# Nanobody design review: the YaaI interface

The target is YaaI, a putative isochorismatase family protein from Bacillaceae.

Target sequence: MNSSCDKKNPKPALLMVDLINSFSFKHGCVLAEKTEKMIPNINLLRDLFIKREFPIIYVNDHYKLNNPSADKVLKHCTNPLSYNIIQEIKPKRHELCIFKPNYSGFYQTELDHELKKHEVTHLIILGVAGNRCVLFTANDAFMRDYNLIIPYDAISSITDYDENVAVYMMKDILNAKLILSQEIEAVINELFQN

Starting nanobody: QWQLVESGGGLVQAGGSLRLSCTASGFIFSNMMVGWYRQTAGNEREWVAFIYRRGKIVYADSVKGRFTISRDNAKNTVYLQMNSLKPEDTAVYYCAAMRGGGRPQSWGQGTPVTVSS

In silico complex, binder last:
């Protein structure tokens, strides 16, 4: 019998969007600074998901590299500006990395298949940029009936205006639950047993 | 035109020290992340040390504890103090400036450093 009650282990997944990043664009140093400041918030969420054995998925632009891999993307993105960020957030050997051609983590990727395979019902989406890859990934997740939880202290855009617009759209248009990263354990405990 | 001029390279024995300088002109030095790359024969340039415009410093792992970078915005100059030099530090050292991306927008001509055993 297949119904919503038949899912064996419904669970959240953590999507880490475009954190393996060279910041090689106009105003990239501004975004790098904001990203570095939110690393403690990112790692708070990541540590919880490791402890609870919930899926952690890096969803990252492949920068048009041939046959992209975590090693190739890390090498491509590591420079003096990104080095400290990458050292703090780089994928561990067992963490899944999905490489996307453009904007949304769902576009021309295996992301939806992987999420369904793990019976994921809720997505915690964090990373950069809030008004670009994060927003567009959240929109595609909403269209696929995922419930969205947005730790808005783990999302950054170049400007506060663009960041606030993205967070507003995710809350009001995409029905996302906005949280601070410190609230995630209580929310996860309430929604998911264990 | 954006110009970066390196100086201070040379021949030094292992364990010795050198101080590299790089003077900039034609751009607003204080708005730039500035620092050093190096290149060994047959290899790509690799970054060595950089100072952010707000003063934060980053070093490559191979040079941490041995090299010290500093900048003097009044003189439009960045310095690299290289101590405890090893033969593997032998390279052409390039000064570089970045405005807001992760790759240099301007390069110097390079200054050769040779560390003999």
């Amino acid at each position: 019998m297949n119904s919503s009650c038949d899912k064996k282990n419904p669970k959240p997944a953590l999507l880490m969007v475009d954190l393996i990043n060279s910041f090689s664009f106009k105003h990239g140093c501004v975004l790098a600074e904001k990203t570095e400041k939110m690393i403690p918030n990112i790692n708070l969420l990541r540590d919880l998901f490791i402890k609870r054995e919930f899926p952690i998925i890096y969803v990252n632009d492949h920068y048009k590299l041939n046959n992209p891999s975590a090693d190739k993307v890390l090498k491509h993105c590591t420079n003096p500006l990104s080095y400290n960020i990458i050292q703090e957030i780089k994928p561990k050997r067992h963490e899944l990395c999905i490489f996307k051609p453009n904007y949304s983590g769902f576009y021309q990727t295996e992301l939806d298949h992987e999420l369904k395979k793990h019976e994921v019902t809720h997505l915690i989406i964090l990373g950069v940029a809030g008004n670009r890859c994060v927003l567009f990934t959240a929109n595609d997740a909403f269209m696929r009936d995922y419930n969205l939880i947005i730790p808005y202290d783990a999302i950054s855009s170049i400007t506060d205006y663009d960041e606030n617009v993205a967070v507003y759209m995710m809350k009001d248009i995409l029905n996302a639950k906005l949280i601070l990263s410190q609230e995630i354990e209580a929310v996860i405990n309430e929604l998911f047993q264990n | 035109q954006w110009q970066l001029v390196e100086s201070g390279g040379g021949l030094v024995q292992a364990g010795g020290s050198l101080r590299l300088s790089c003077t900039a002109s034609g751009f607003i030095f204080s708005n730039m992340m500035v620092g050093w790359y190096r290149q060994t024969a047959g290899n790509e340039r690799e970054w060595v040390a950089f100072i952010y415009r707000r003063g934060k410093i980053v070093y490559a792992d191979s040079v941490k504890g041995r090299f010290t970078i500093s900048r003097d915005n009044a003189k439009n100059t960045v310095y690299l103090q290289m101590n405890s030099l090893k033969p593997e530090d032998t390279a052409v050292y390039y000064c570089a400036a970045m405005r807001g991306g992760g790759r240099p927008q301007s390069w110097g001509q390079g200054t050769p450093v040779t560390v003999s055993s």

The site on the target comprises a loop from Phe23 to His27, a helix carrying Gly28, Cys29, Glu33 and Glu36, and a largely nonpolar patch around Pro80, Leu81 and Tyr83. All complexes here are modelled, so structures and binding outcomes are predictions, not measurements.

Each design is built on the template, the best design so far. Numbering is sequential along each chain, not by an antibody scheme.

## CDR2 and CDR3 along the helix and patch

The first design puts arginine in place of Tyr52, which hydrogen-bonds to the backbone of target Pro80 and Leu81, and aspartate in place of Gly101, which grazes the target loop. Predicted binding improves, and this becomes the template. Arg52 forms a salt bridge with target Glu36, while Asp101 makes only glancing contact. The new charge pair may explain the gain, but neither swap is tested alone.

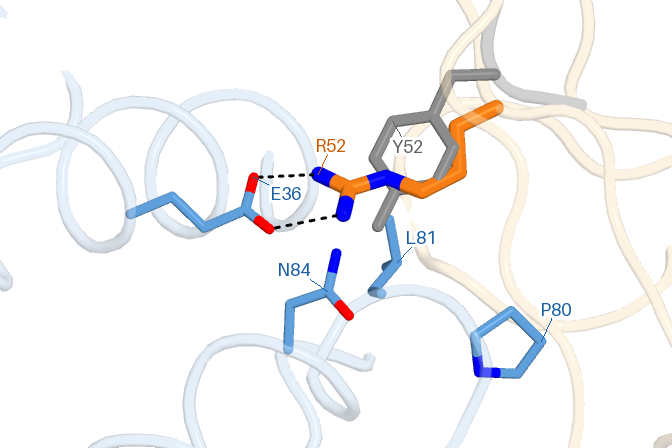
Arginine (new, orange) in place of Tyr52 (old, gray), with target Glu36, Pro80, Leu81 and Asn84 in blue. In every panel, a dashed line is a polar contact in that particular model; the text goes by what most predictions agree on, which may be fewer bonds.

Next come tyrosine in place of Phe50 and lysine in place of Val58, where both old residues rest on target Pro80. This variant is expected to show far weaker binding than the template. It has no reliable modelled placement; added polarity may suit the proline ring poorly.

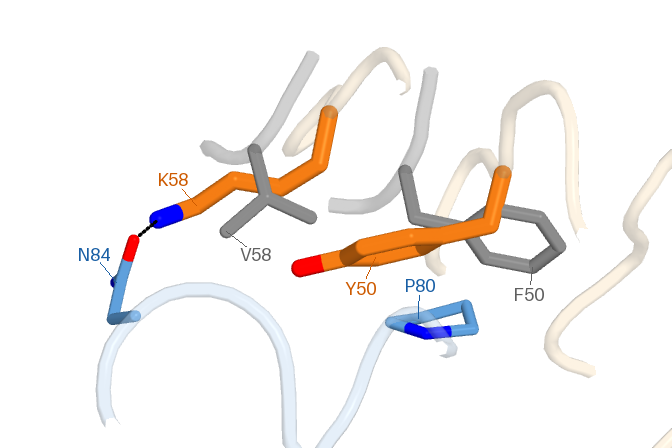
Tyrosine in place of Phe50 and lysine in place of Val58, with target Pro80 and Asn84.

Binder Gly100 makes backbone hydrogen bonds with target Gly28 and Cys29. Tyrosine in its place is predicted to make for an essentially unchanged binder, and the template stays. Tyr100 packs against Cys29 and keeps that bond but loses the one to Gly28, perhaps an even trade.

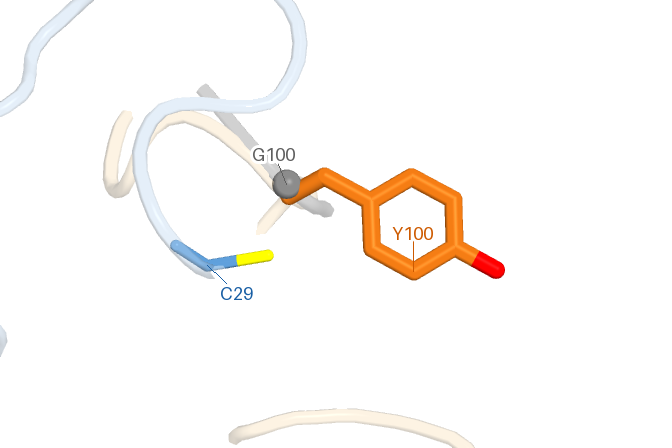
Tyrosine in place of Gly100, with target Cys29.

One design combines phenylalanine in place of Arg52, glutamine in place of Arg53, tyrosine in place of Val58 and asparagine in place of Gly100. On the target, the old residues respectively pair with Glu36, brush Cys29 and Val30, cover Pro80, and bond to Gly28 and Cys29. The modelled complex is likely far looser than with the template. Its geometry is uncertain, though losing the Arg52 salt bridge plausibly contributes.

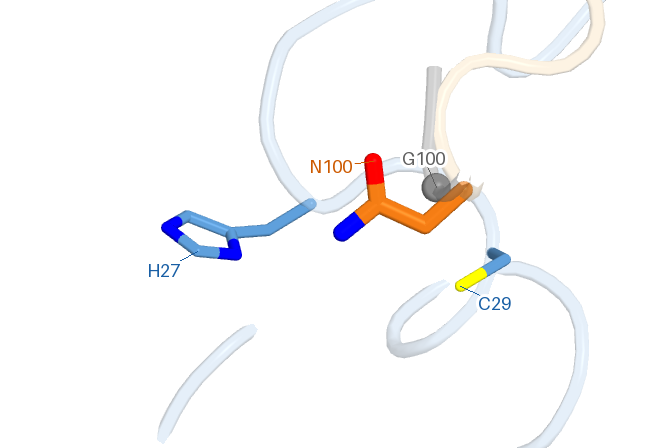
Asparagine in place of Gly100, with target His27 and Cys29.

## Around target Leu81 and Cys29

Binder Met33 lies against target Leu81, and binder Arg103 skims target Ser24. With phenylalanine in place of Met33 and glutamate in place of Arg103, predicted binding is sharply reduced. No dependable structure emerges to distinguish added bulk from charge reversal as the cause.

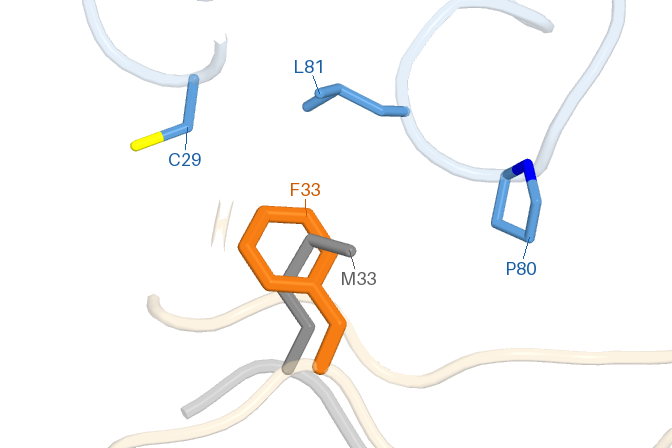
Phenylalanine in place of Met33, with target Cys29, Pro80 and Leu81.

Isoleucine goes in place of Arg53, which brushes target Cys29 and Val30, and phenylalanine in place of Gly100, the backbone partner of target Gly28 and Cys29. The variant is predicted to show much weaker binding, and cannot be placed with confidence. Since tyrosine is tolerated at 100, suspicion falls on Ile53 or the combination.

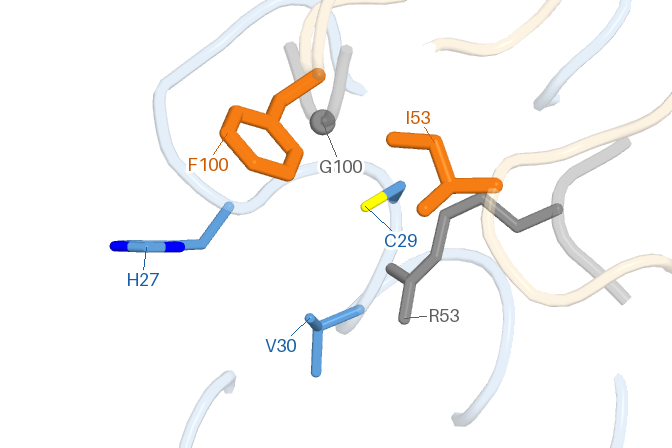
Isoleucine in place of Arg53 and phenylalanine in place of Gly100, with target His27, Cys29 and Val30.

Aspartate in place of Met33 changes only the residue lying on target Leu81. This is expected to make for a worse binder. Its pose is unresolved, but a short, charged side chain is probably a poor partner for leucine.

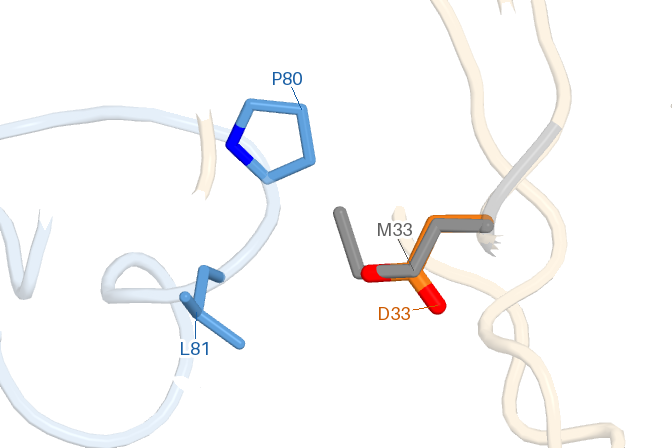
Aspartate in place of Met33, with target Pro80 and Leu81.

Glycine goes in place of Arg99, which has no lasting target contact. The modelled complex is likely tighter, and this design becomes the template. Gly99 makes no steady contact either, but binder Arg103 gains a hydrogen bond to the backbone of target Ser24. Added flexibility may let CDR3 settle better.

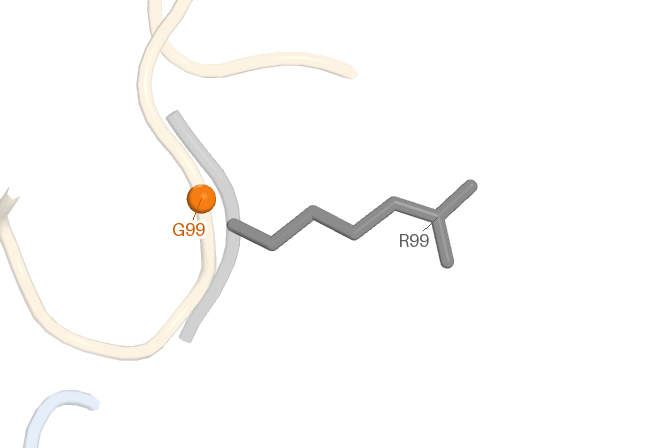
Glycine in place of Arg99, with no target residue near enough to draw.

The next design has glutamine in place of Met33, tyrosine in place of Lys56, isoleucine in place of Met98 and leucine in place of Gly100. The old residues contact target Leu81, Glu36, Pro80 and Cys29, respectively. Computed binding falls steeply, with no trustworthy pose. Losing the Lys56 salt bridge while disturbing nonpolar packing could be responsible.

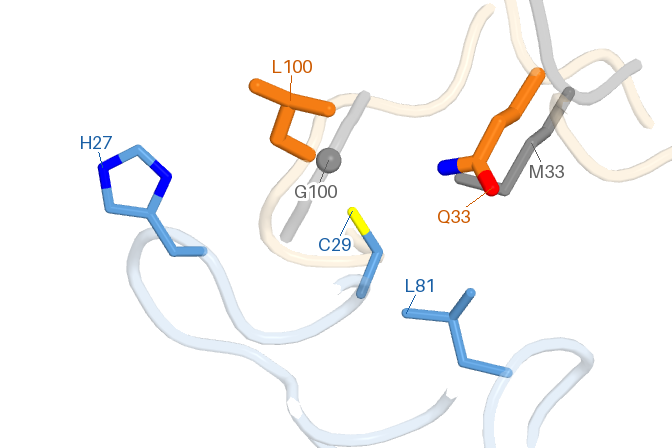
Glutamine in place of Met33 and leucine in place of Gly100, with target His27, Cys29 and Leu81.

## The target loop and Pro80

Binder Arg52 and Arg53 now pair with target Glu36 and Glu33, while binder Gly100 and Arg103 bond to target Cys29 and Ser24. A design puts tyrosine in place of Arg52, lysine in place of Arg53, tryptophan in place of Gly100 and phenylalanine in place of Arg103. It is expected to show weaker binding than the template. Tyr52 and Trp100 bond to the target backbone, and Phe103 rests on Ser24. However, binder positions 52, 53 and 54 all lose their salt bridges, which probably outweighs those contacts.

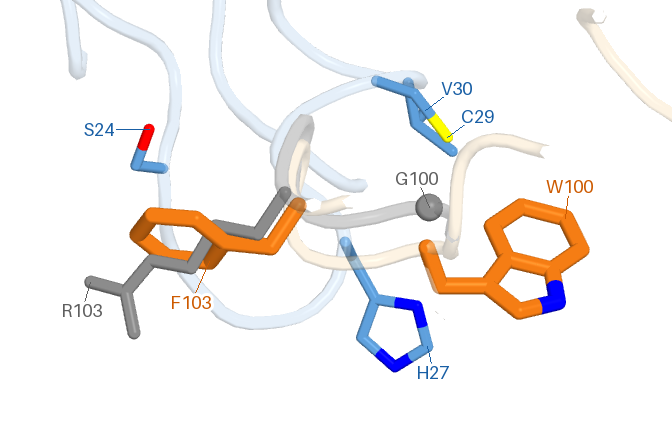
Tryptophan in place of Gly100 and phenylalanine in place of Arg103, with target Ser24, His27, Cys29 and Val30.

Phenylalanine in place of Val58, which sits on target Pro80, is predicted to make for a far worse binder. No convincing pose is found; the ring may be too large for this space.

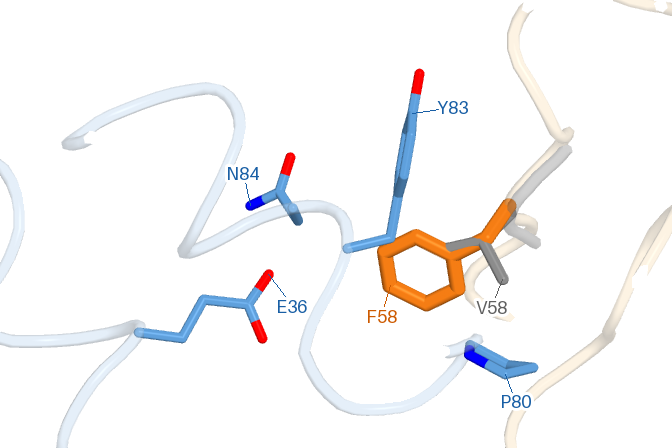
Phenylalanine in place of Val58, with target Glu36, Pro80, Tyr83 and Asn84.

Aspartate goes in place of Gly102, which only grazes target Leu81. The modelled complex is likely much looser, and its arrangement is uncertain. So faint a contact does not explain this, but the turn may need glycine's small size or backbone freedom.

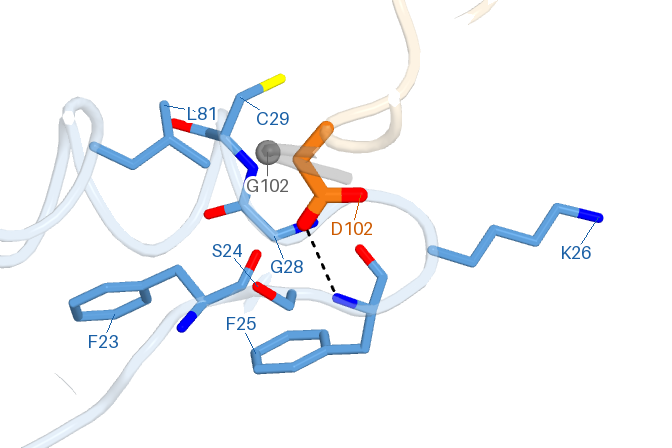
Aspartate in place of Gly102, with target Phe23 to Lys26, Gly28, Cys29 and Leu81.

With aspartate in place of Gly100, whose backbone bonds to target Cys29, predicted binding improves, giving a new template. Asp100 packs against and hydrogen-bonds to target His27, and its backbone engages both Gly28 and Cys29. A short hydrogen-bond acceptor seems well suited to the histidine at the start of this helix.

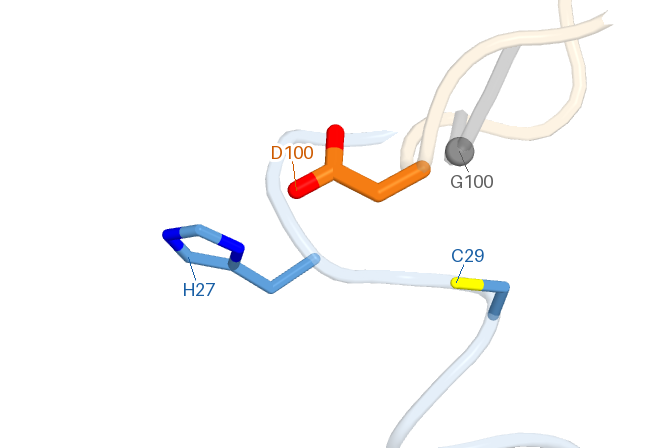
Aspartate in place of Gly100, with target His27 and Cys29.

## The acidic helix, the patch and their edges

Threonine goes in place of Ile28, lysine in place of Arg53, serine in place of Arg54 and leucine in place of Met98. Binder Ile28 has no steady contact, both arginines pair with target Glu33, and Met98 lies on target Pro80. The variant is predicted to show stronger binding, and becomes the template. Ser54 hydrogen-bonds to Glu33, while the other new residues make no lasting contact. These contacts do not explain the gain.

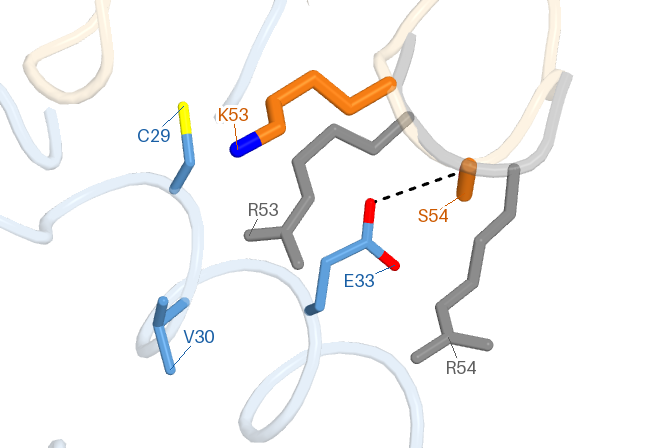
Lysine in place of Arg53 and serine in place of Arg54, with target Cys29, Val30 and Glu33.

Isoleucine in place of Gln105, which does not consistently touch the target, is expected to make for an about equal binder, so the template stays. Ile105 also fails to engage the target, which probably explains the indifference.

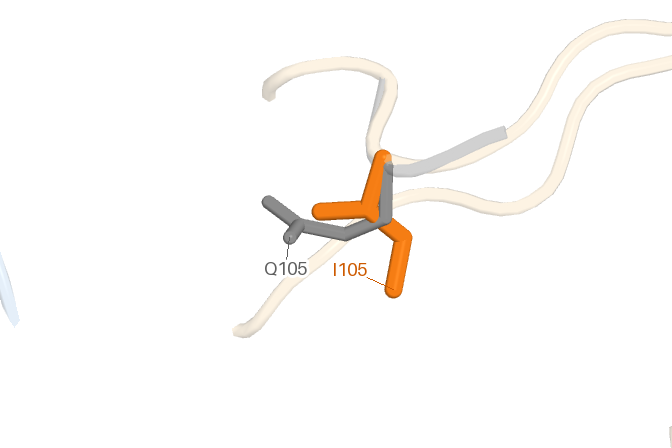
Isoleucine in place of Gln105, with no target residue near enough to draw.

Valine goes in place of Phe50, which packs against target Pro80. The modelled complex is likely tighter, and the swap is kept. Val50 still meets Pro80, binder Lys56 adds a salt bridge to target Glu33, and binder Asp101 settles against target Ser24. The smaller side chain may allow closer seating.

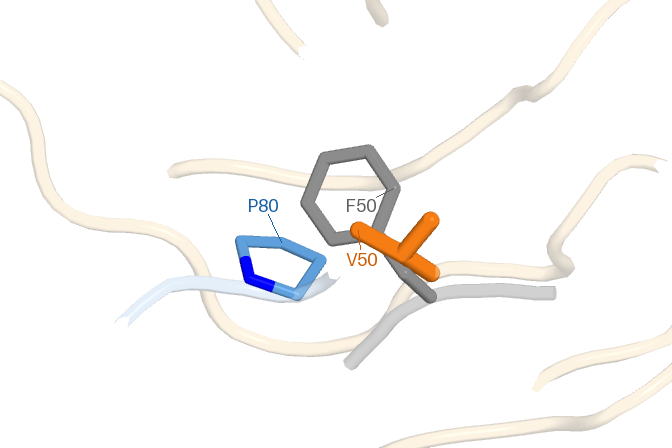
Valine in place of Phe50, with target Pro80.

Another design puts lysine in place of Arg52, glycine in place of Ser54, tyrosine in place of Lys56 and isoleucine in place of Val58. Arg52 and Lys56 each bridge target Glu33 and Glu36, Ser54 bonds to Glu33, and Val58 covers target Pro80. Predicted binding is greatly reduced. Lys52 keeps only Glu36, Gly54 loses contact and Tyr56 merely brushes Glu33, although Ile58 reaches target Tyr83 as well as Pro80. The weakened hold on the glutamates is the likeliest cause.

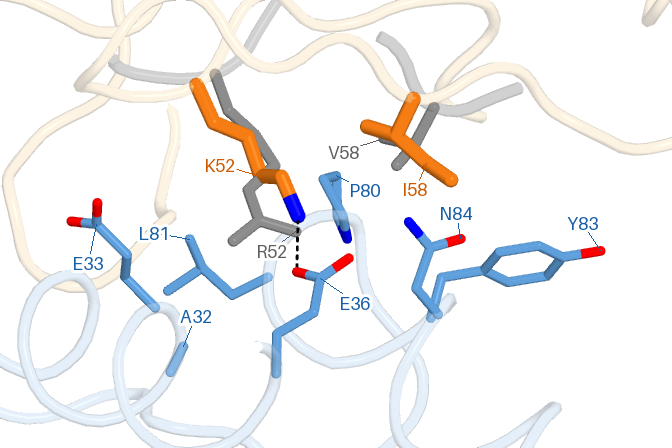
Lysine in place of Arg52 and isoleucine in place of Val58, with target residues including Glu33, Glu36, Pro80 and Tyr83.

## The whole interface

The best design is the template that gains Val50, predicted to bind far better than the start. It also carries Thr28, Arg52, Lys53, Ser54, Leu98, Gly99, Asp100 and Asp101.

Final sequence: QWQLVESGGGLVQAGGSLRLSCTASGFTFSNMMVGWYRQTAGNEREWVAVIRKSGKIVYADSVKGRFTISRDNAKNTVYLQMNSLKPEDTAVYYCAALGDDGRPQSWGQGTPVTVSS

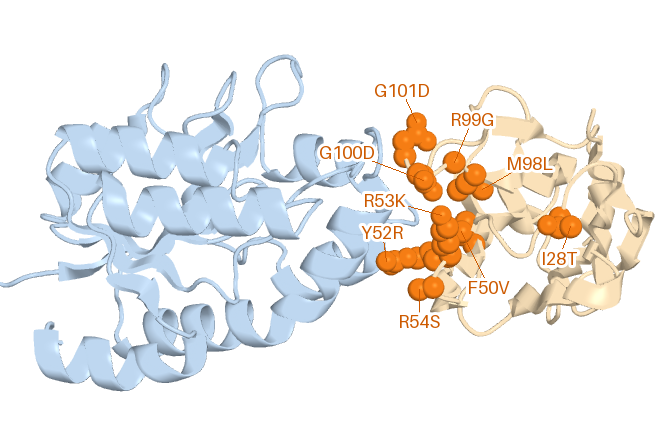
The final complex, with the target pale blue, the binder pale orange and side chains that differ from the start as orange spheres.

The predictions favor positive side chains at binder positions 52 and 56, facing target Glu33 and Glu36, with binder Ser54 adding a hydrogen bond. Against target Pro80 and Leu81, they favor nonpolar residues: compact valines at 50 and 58, and methionine at 33. The binder's framework residues Trp47, Asp61 and Lys64 contact target Tyr83, though no swap tests them.

Along the target loop, the predictions favor a CDR3 with glycines at 99 and 102, aspartate at 100, and Asp101 and Arg103 beside target Ser24. They argue against aspartate at binder position 33 or 102, an aromatic ring at 58, and combinations that strip the positive charge from 52 or 56.